Client: The target is a histidine kinase from Sphingomonas: MIRQDSIECPCVEAVYAKELSHRAANALQQAIAAVHLSKRGAVDLDDVMVRLHATAALHHVLRRSSGGLVNAADEINDVCAASVAAAGAGDNVTIAVDLDAVLADRAVVRPVLMMVAELVSNAVRHAFPNNTGTVYLEMRHSGMTTFVVVEDDGVCGGWHRPGGQGGDIIDGLARSAGGRVVRSLTPGGSSRVEVILPSLAVAAASPVGHA

The starting nanobody, numbered sequentially, is: QVQLQESGGGLVMTGGSLRLSCAVSGRDLDNDFVAWFRQAPGKEREFVSGMYWFSSRKYSADSVKDRFTISRDKTKNTVYLQMNSLKPEDTAVYYCAAVEHEDLPSLSDWKKLFYWGQGTQVTVSS

Predicted structure:
Amino acid sequence: MIRQDSIECPCVEAVYAKELSHRAANALQQAIAAVHLSKRGAVDLDDVMVRLHATAALHHVLRRSSGGLVNAADEINDVCAASVAAAGAGDNVTIAVDLDAVLADRAVVRPVLMMVAELVSNAVRHAFPNNTGTVYLEMRHSGMTTFVVVEDDGVCGGWHRPGGQGGDIIDGLARSAGGRVVRSLTPGGSSRVEVILPSLAVAAASPVGHA
Amino acid sequence: QVQLQESGGGLVMTGGSLRLSCAVSGRDLDNDFVAWFRQAPGKEREFVSGMYWFSSRKYSADSVKDRFTISRDKTKNTVYLQMNSLKPEDTAVYYCAAVEHEDLPSLSDWKKLFYWGQGTQVTVSS
């Protein structure tokens, strides 16, 4: 019998395609709004063009085929940079990135790329009212687990626990990748989102040829 | 069972330095948030500094953030607190603590969620 996993589970591919479609629709709506603002002189047209190019670049990266081995850190860093550019981060928002290098199948990394794009965009959009702050993106491997963390400010002050869970897009993508999402506050009271996944490293498809 | 054993406390003059250590046995810290707390006589135990074991991000209370630095050594399963520019108000019993990071979002009896050491006395004299 031929394996029934001929490509991907239809629900996994359908979830990714649906989210990519939603992101494209949102990007178009944001582009329309930016053009209107440019016509009123509220924003510089050159800035609008930069954001549109960044949005197209991000969409292209997220659409790229899932074949082959990649350095997951490089892929995630590229998506982070494109997401920051597409979101229009202010000059006073710093992005700090710290990612463990790992060779991984791009098919395994793809859902992570979409989650990073969403998490970083959310963090940049919620940057402080004075447009000053730091967004941290961290990826670590520990044992058989990969942690991806986005944190939008690290002021230490108190101990808090966020409530709530939802069926948001990030939770759905994490589940489809075999993981889960933990939302919390840092000791300083800022937002922290942690995606916990099975290790991204190439599964030990220890075929004879790799000996 | 799980044991957290602090060491490195003692008497030090204002402006001095100490390095506290916390050796952890019976538990793999890979998935933990590790922290130092302190309790002065007559006061509530308060957070001093902490970090996620897997992460390089560090958190410190405002009163100590320019003077105290948490660190860890993964091969020795040990947590450290470097304390510089010590002041009399830093006098307290210092406790090492650990908790699984997923349990950290839980509230209410958070002190009961941590594994605690027995504490080490730090005394800063004029």

Consultant: All structures and binding outcomes here are computer predictions rather than measurements.

Client: How does R57->F + L104->G + L107->D alter the way the binder recognises the target?

Consultant: Binder R57 lies against target Y136 and forms a salt bridge with E151, while L104 rests on target W159 and L107 grazes H160. Predicted recognition worsens sharply. No reliable binding pose emerges; losing the charge pair and the leucine packing may both contribute.

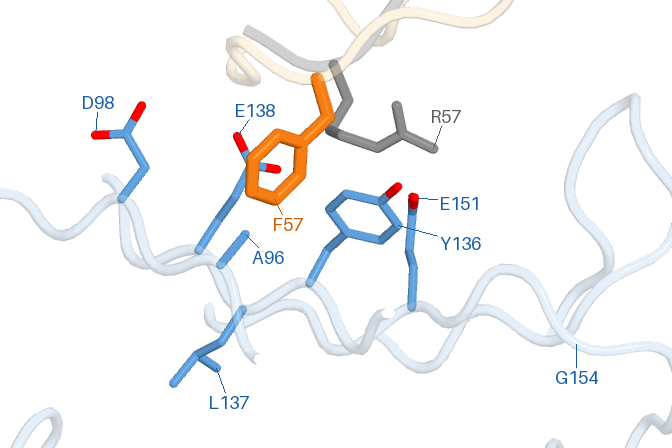
R57->F is shown near target Y136 and E151, with the old side chain gray, the new one orange and target residues blue. Throughout, dashed lines are the polar contacts of just the one model drawn; the text counts only contacts that most of the models share.

Client: How does F54->Y + Y59->V + L107->H fare against the current lead, still the starting design?

Consultant: Binder F54 sits on target R140 and F147. Y59 hydrogen-bonds to target E151 and lies across E151, T186 and P187, while L107 skims H160. The variant is predicted to fare worse. Y54 adds hydrogen bonds to target R192 and E194, but V59 reaches only T186 and H107 has no lasting contact. The losses at 59 probably outweigh the gains.

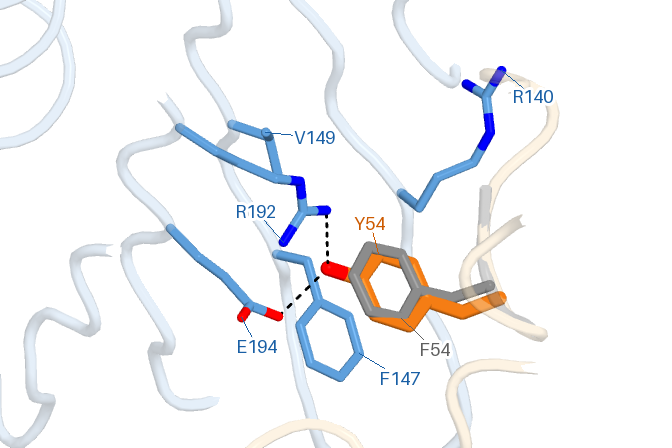
F54->Y is shown with target R140, F147, R192 and E194.

Client: How does L104->I + P105->T + S106->N compare with the current lead in affinity?

Consultant: In the binder's CDR3 loop, L104 meets target W159, P105 meets S184, and S106 has no regular partner. The variant outperforms the lead in predicted affinity and replaces it. I104 only brushes target S184, but T105 forms a backbone-to-backbone hydrogen bond with target L185, which N106 also leans on. Proline lacks a backbone NH and restricts the loop, so removing it may allow this pairing, though the mutations' effects cannot be separated.

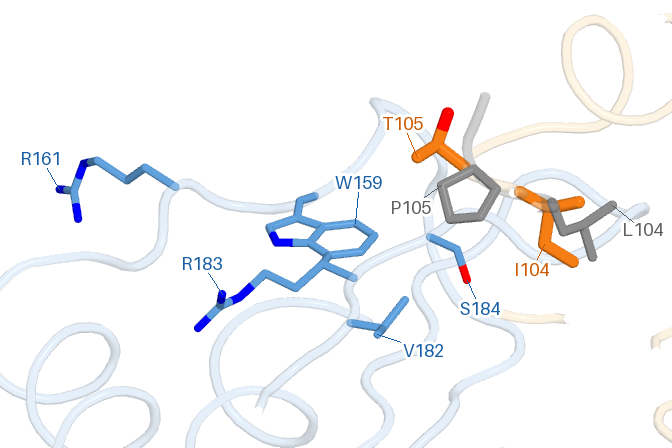
P105->T and L104->I appear with target W159, R183 and S184.

Client: What does S56->A + Y59->I + W110->F do to recognition?

Consultant: In the new lead, binder S56 hydrogen-bonds to target D98, E138 and R140. Y59 spans target E151, T186 and P187, and W110 also touches P187. Modelled recognition becomes much worse. There is no dependable pose, plausibly because two hydrogen-bonding hydroxyls disappear while the cover over P187 shrinks.

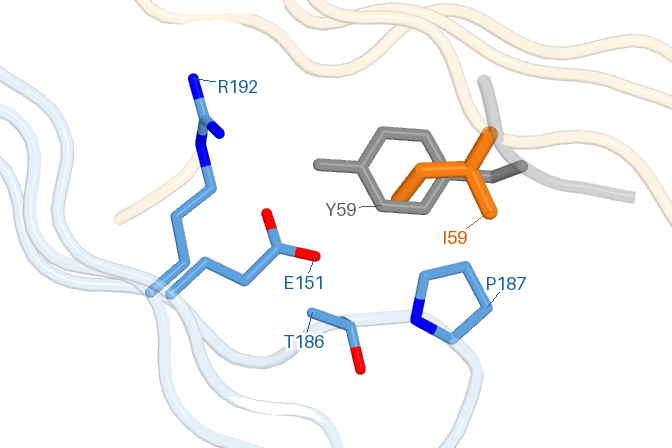
Y59->I is shown beside target E151, T186 and P187.

Client: How does Y52->F + S55->G + T105->I fare against the current lead?

Consultant: Binder Y52 lies along target R192, S55 hydrogen-bonds to E138, and T105 pairs with the L185 backbone. The variant is expected to fare far worse. F52 still meets target R192, but G55 scarcely reaches E138, and I105 loses the pairing, merely grazing W159 and H160. Binder S56, Y59 and E102 also lose contacts, suggesting that the damage spreads along the interface.

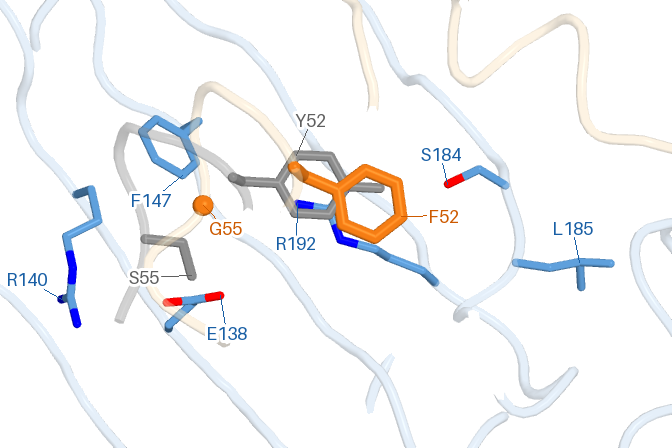
Y52->F and S55->G appear with target E138, R140 and R192.

Client: How does the affinity of F54->L + S56->T + R57->F compare?

Consultant: In CDR2, F54 contacts target R140 and F147, S56 bonds to D98, E138 and R140, and R57 engages Y136 and E151. Predicted affinity falls far short of the current lead's. Without a trustworthy pose the cause is uncertain, but phenylalanine cannot replace arginine's salt bridge to target E151.

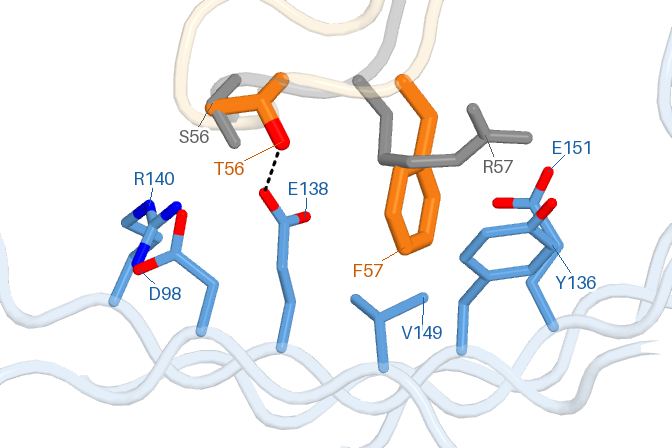
R57->F and S56->T are shown among target D98, Y136, E138 and E151.

Client: How does F33->W + Y52->N + Y59->N change recognition?

Consultant: Binder F33, in CDR1, lightly touches target P187; Y52 rests on R192, and Y59 on E151, T186 and P187. Predicted recognition deteriorates greatly. The binder cannot be placed with confidence. Asparagine is polar, but probably too short to supply either tyrosine's reach and broad packing surface.

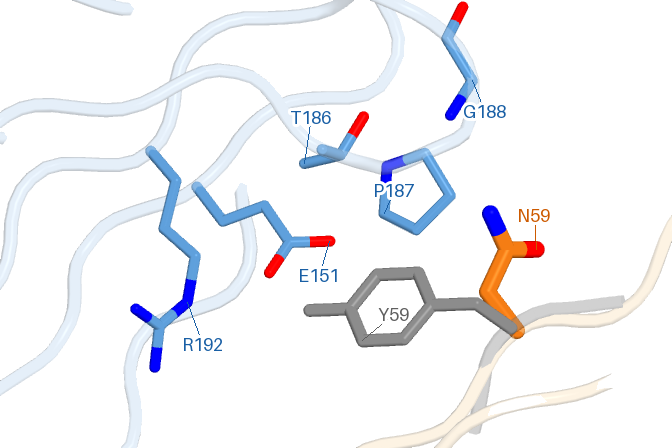
Y59->N is laid onto the earlier design's pose, near target E151, T186 and P187.

Client: How does S55->D + I104->A + T105->A fare?

Consultant: Binder S55 bonds to target E138, I104 brushes S184, and T105 pairs with L185. The variant fares far worse than the current lead in the predictions. D55 gains a salt bridge to target R192 but sits near the likewise negative E138. A104 loses contact, and A105 touches target S184 without the backbone pairing. The pose shifts, parting binder F47 from target P187 and binder E102 from target I196. Repulsion and the lost pairing are both plausible causes.

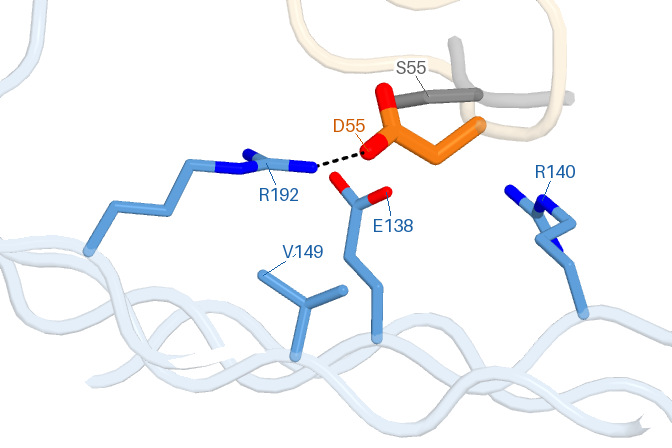
S55->D is shown with target E138, R140 and R192.

Client: Where does F54->T + Y59->K + H101->N stand in affinity?

Consultant: Binder F54 covers target R140 and F147, Y59 engages E151, T186 and P187, and H101 hydrogen-bonds to E194. Computed affinity falls well below the current lead's, a large drop. No credible pose results. Lysine could in principle pair with target E151, but that seems insufficient when three rings are removed together.

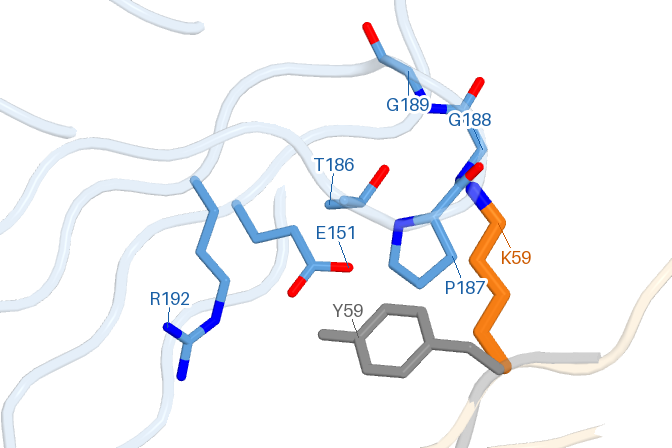
Y59->K is overlaid on the earlier design's pose, beside target E151, T186 and P187.

Client: How is recognition altered by Y52->F + S56->A + N106->I?

Consultant: Binder Y52 meets target R192, S56 bonds to D98, E138 and R140, and N106 leans on L185. Recognition is predicted to worsen. F52 keeps its packing, A56 retains only the backbone bond to target E138, and I106 has no stable contact. The missing serine hydroxyl is a likely contributor.

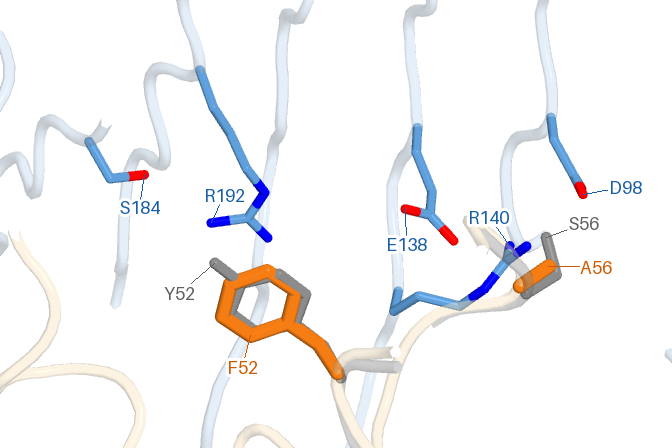
S56->A and Y52->F appear with target D98, E138, R140 and R192.

Client: How does Y52->K + F54->L + S55->A fare against the current lead?

Consultant: Binder Y52 and F54 lie against target R192 and R140 respectively, with F54 also on F147, and S55 bonds to E138. The variant is predicted to fare much worse. It has no reliable pose. Lysine may be repelled by target R192, and alanine lacks serine's hydroxyl.

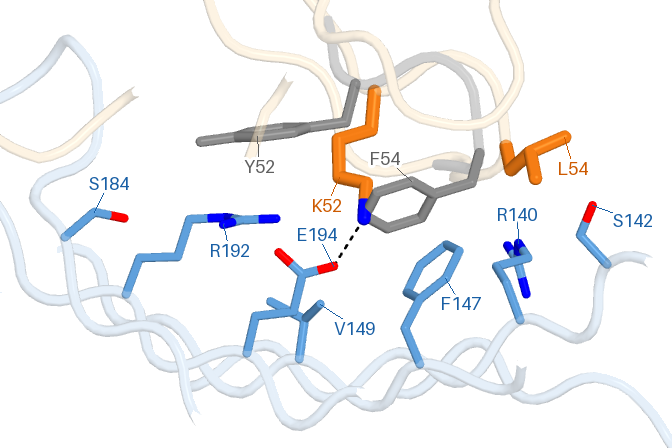
F54->L and Y52->K are shown near target R140, F147 and R192.

Client: How does F54->M + S55->G + R57->I compare in affinity?

Consultant: Binder F54 touches target R140 and F147, S55 bonds to E138, and R57 rests on Y136 while pairing with E151. Expected affinity falls far short of the current lead's. M54 contacts target S142 and F147, G55 hardly meets E138, and I57 packs against Y136, E138 and E151 with no salt bridge. Binder D30 gains a bond to target S142, but Y59 and E102 lose some packing. Nonpolar contact appears a poor substitute for polar bonds to these glutamates.

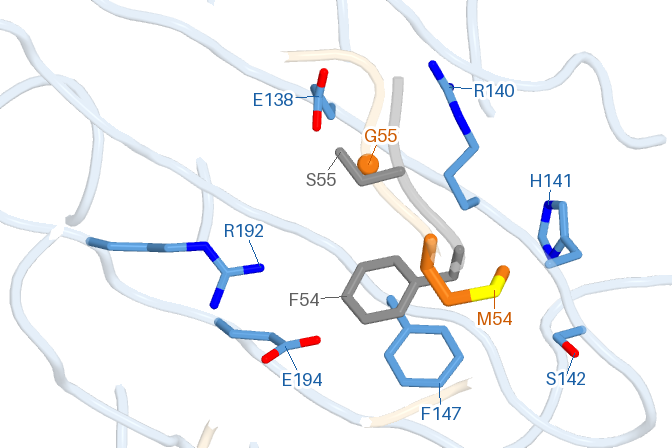
F54->M and S55->G appear with target E138, R140, S142 and F147.

Client: What does H101->R + D103->E + L113->F do to recognition?

Consultant: Binder H101 hydrogen-bonds to target E194; D103 and L113, also in CDR3, have no consistent target partner. Predicted recognition improves, making this the current lead. R101 forms a salt bridge with target E194 and lies on F147, which may outweigh its closeness to the positive R192. E103 and F113 stay out of steady contact, so the contacts cannot explain any part they play. Elsewhere, binder L107 pairs with the target L185 backbone, S108 settles on P187, and F54 trades F147 packing for a backbone bond to R140. Binder S56 loses its bond to target R140 and its backbone bond to E138.

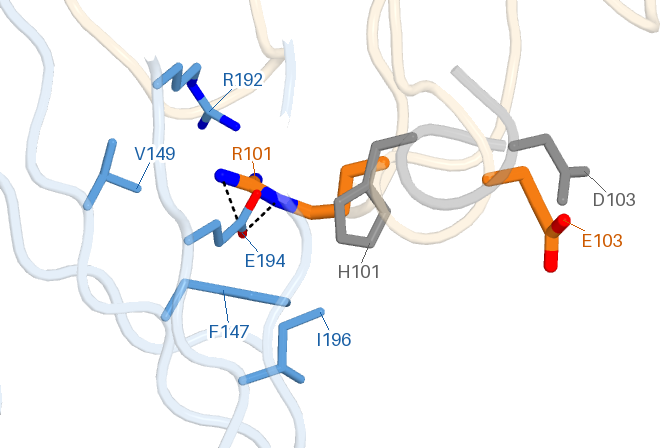
H101->R and D103->E are shown with target F147, R192 and E194.

Client: How does N31->F + F33->Y + F54->L fare against that lead?

Consultant: Binder N31 just reaches target F147, F33 has no persistent contact, and F54 makes a backbone bond to R140. The variant is predicted to fare better and becomes the current lead. F31 packs against target F147, Y33 grazes P187, and L54 rests on R140. Binder D30 bonds to target S142, S56 regains its backbone bond to E138, and L107 meets S184. The new aromatic contact may help, though it is not isolated. Leucine at 54 is evidently tolerated here, so its earlier setbacks may reflect the accompanying mutations or different surroundings.

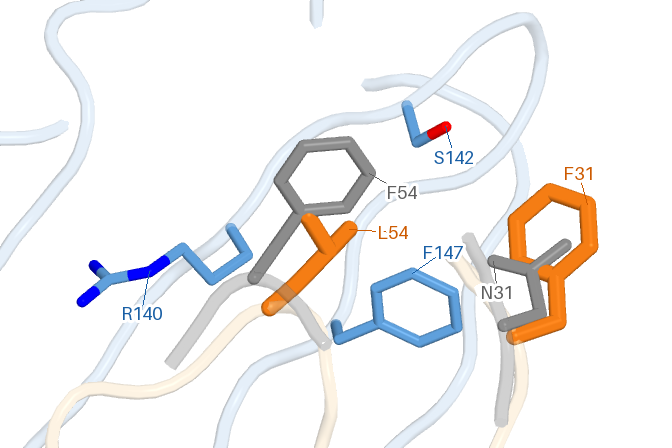
F54->L and N31->F appear beside target R140, S142 and F147.

Client: How does F31->Y + S55->P + Y59->E compare with the current lead in affinity?

Consultant: Binder F31 sits on target F147, while S55 and Y59 hydrogen-bond to target E138 and E151. Predicted affinity falls far short. No convincing pose emerges. Proline probably disrupts the bond to E138, and glutamate would be expected to repel E151.

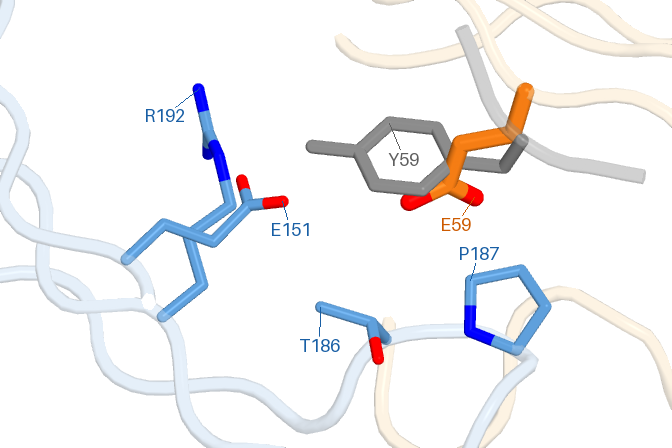
Y59->E is shown near target E151, T186 and P187.

Client: Which design comes out best overall?

Consultant: The one carrying N31->F + F33->Y + F54->L + H101->R + D103->E + L104->I + P105->T + S106->N + L113->F. Its interface is modelled with confidence, and it is predicted to bind far better than the start.

Its sequence is: QVQLQESGGGLVMTGGSLRLSCAVSGRDLDFDYVAWFRQAPGKEREFVSGMYWLSSRKYSADSVKDRFTISRDKTKNTVYLQMNSLKPEDTAVYYCAAVEREEITNLSDWKKFFYWGQGTQVTVSS

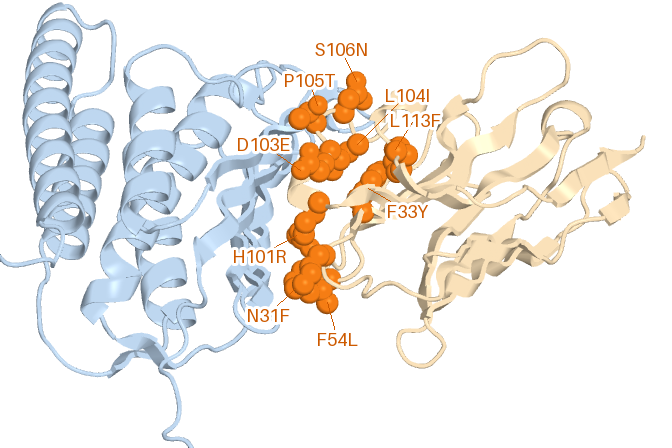
The whole final complex shows the target in pale blue and the binder in pale orange, with side chains that differ from the start as orange spheres.

Client: What does this target want from a binder?

Consultant: The predictions favor matching the charged residues on its strands. In CDR2, that means small hydroxyl-bearing S55 and S56 by target E138, positive R57 at E151, Y59 bonding to E151 while covering T186 and P187, and Y52 along R192. Every variant changing one of these binder residues loses ground, though always alongside other mutations. Binder position 54 accepts leucine as well as phenylalanine against target R140.

They also favor aromatic F31 on target F147, salt bridges from binder R101 and E102 to target E194 and R180, and a CDR3 whose T105 and L107 backbones pair with target L185. They argue against stripping CDR2's polar groups, shrinking its tyrosines, placing acids beside target E138 or E151, or disturbing that backbone pairing.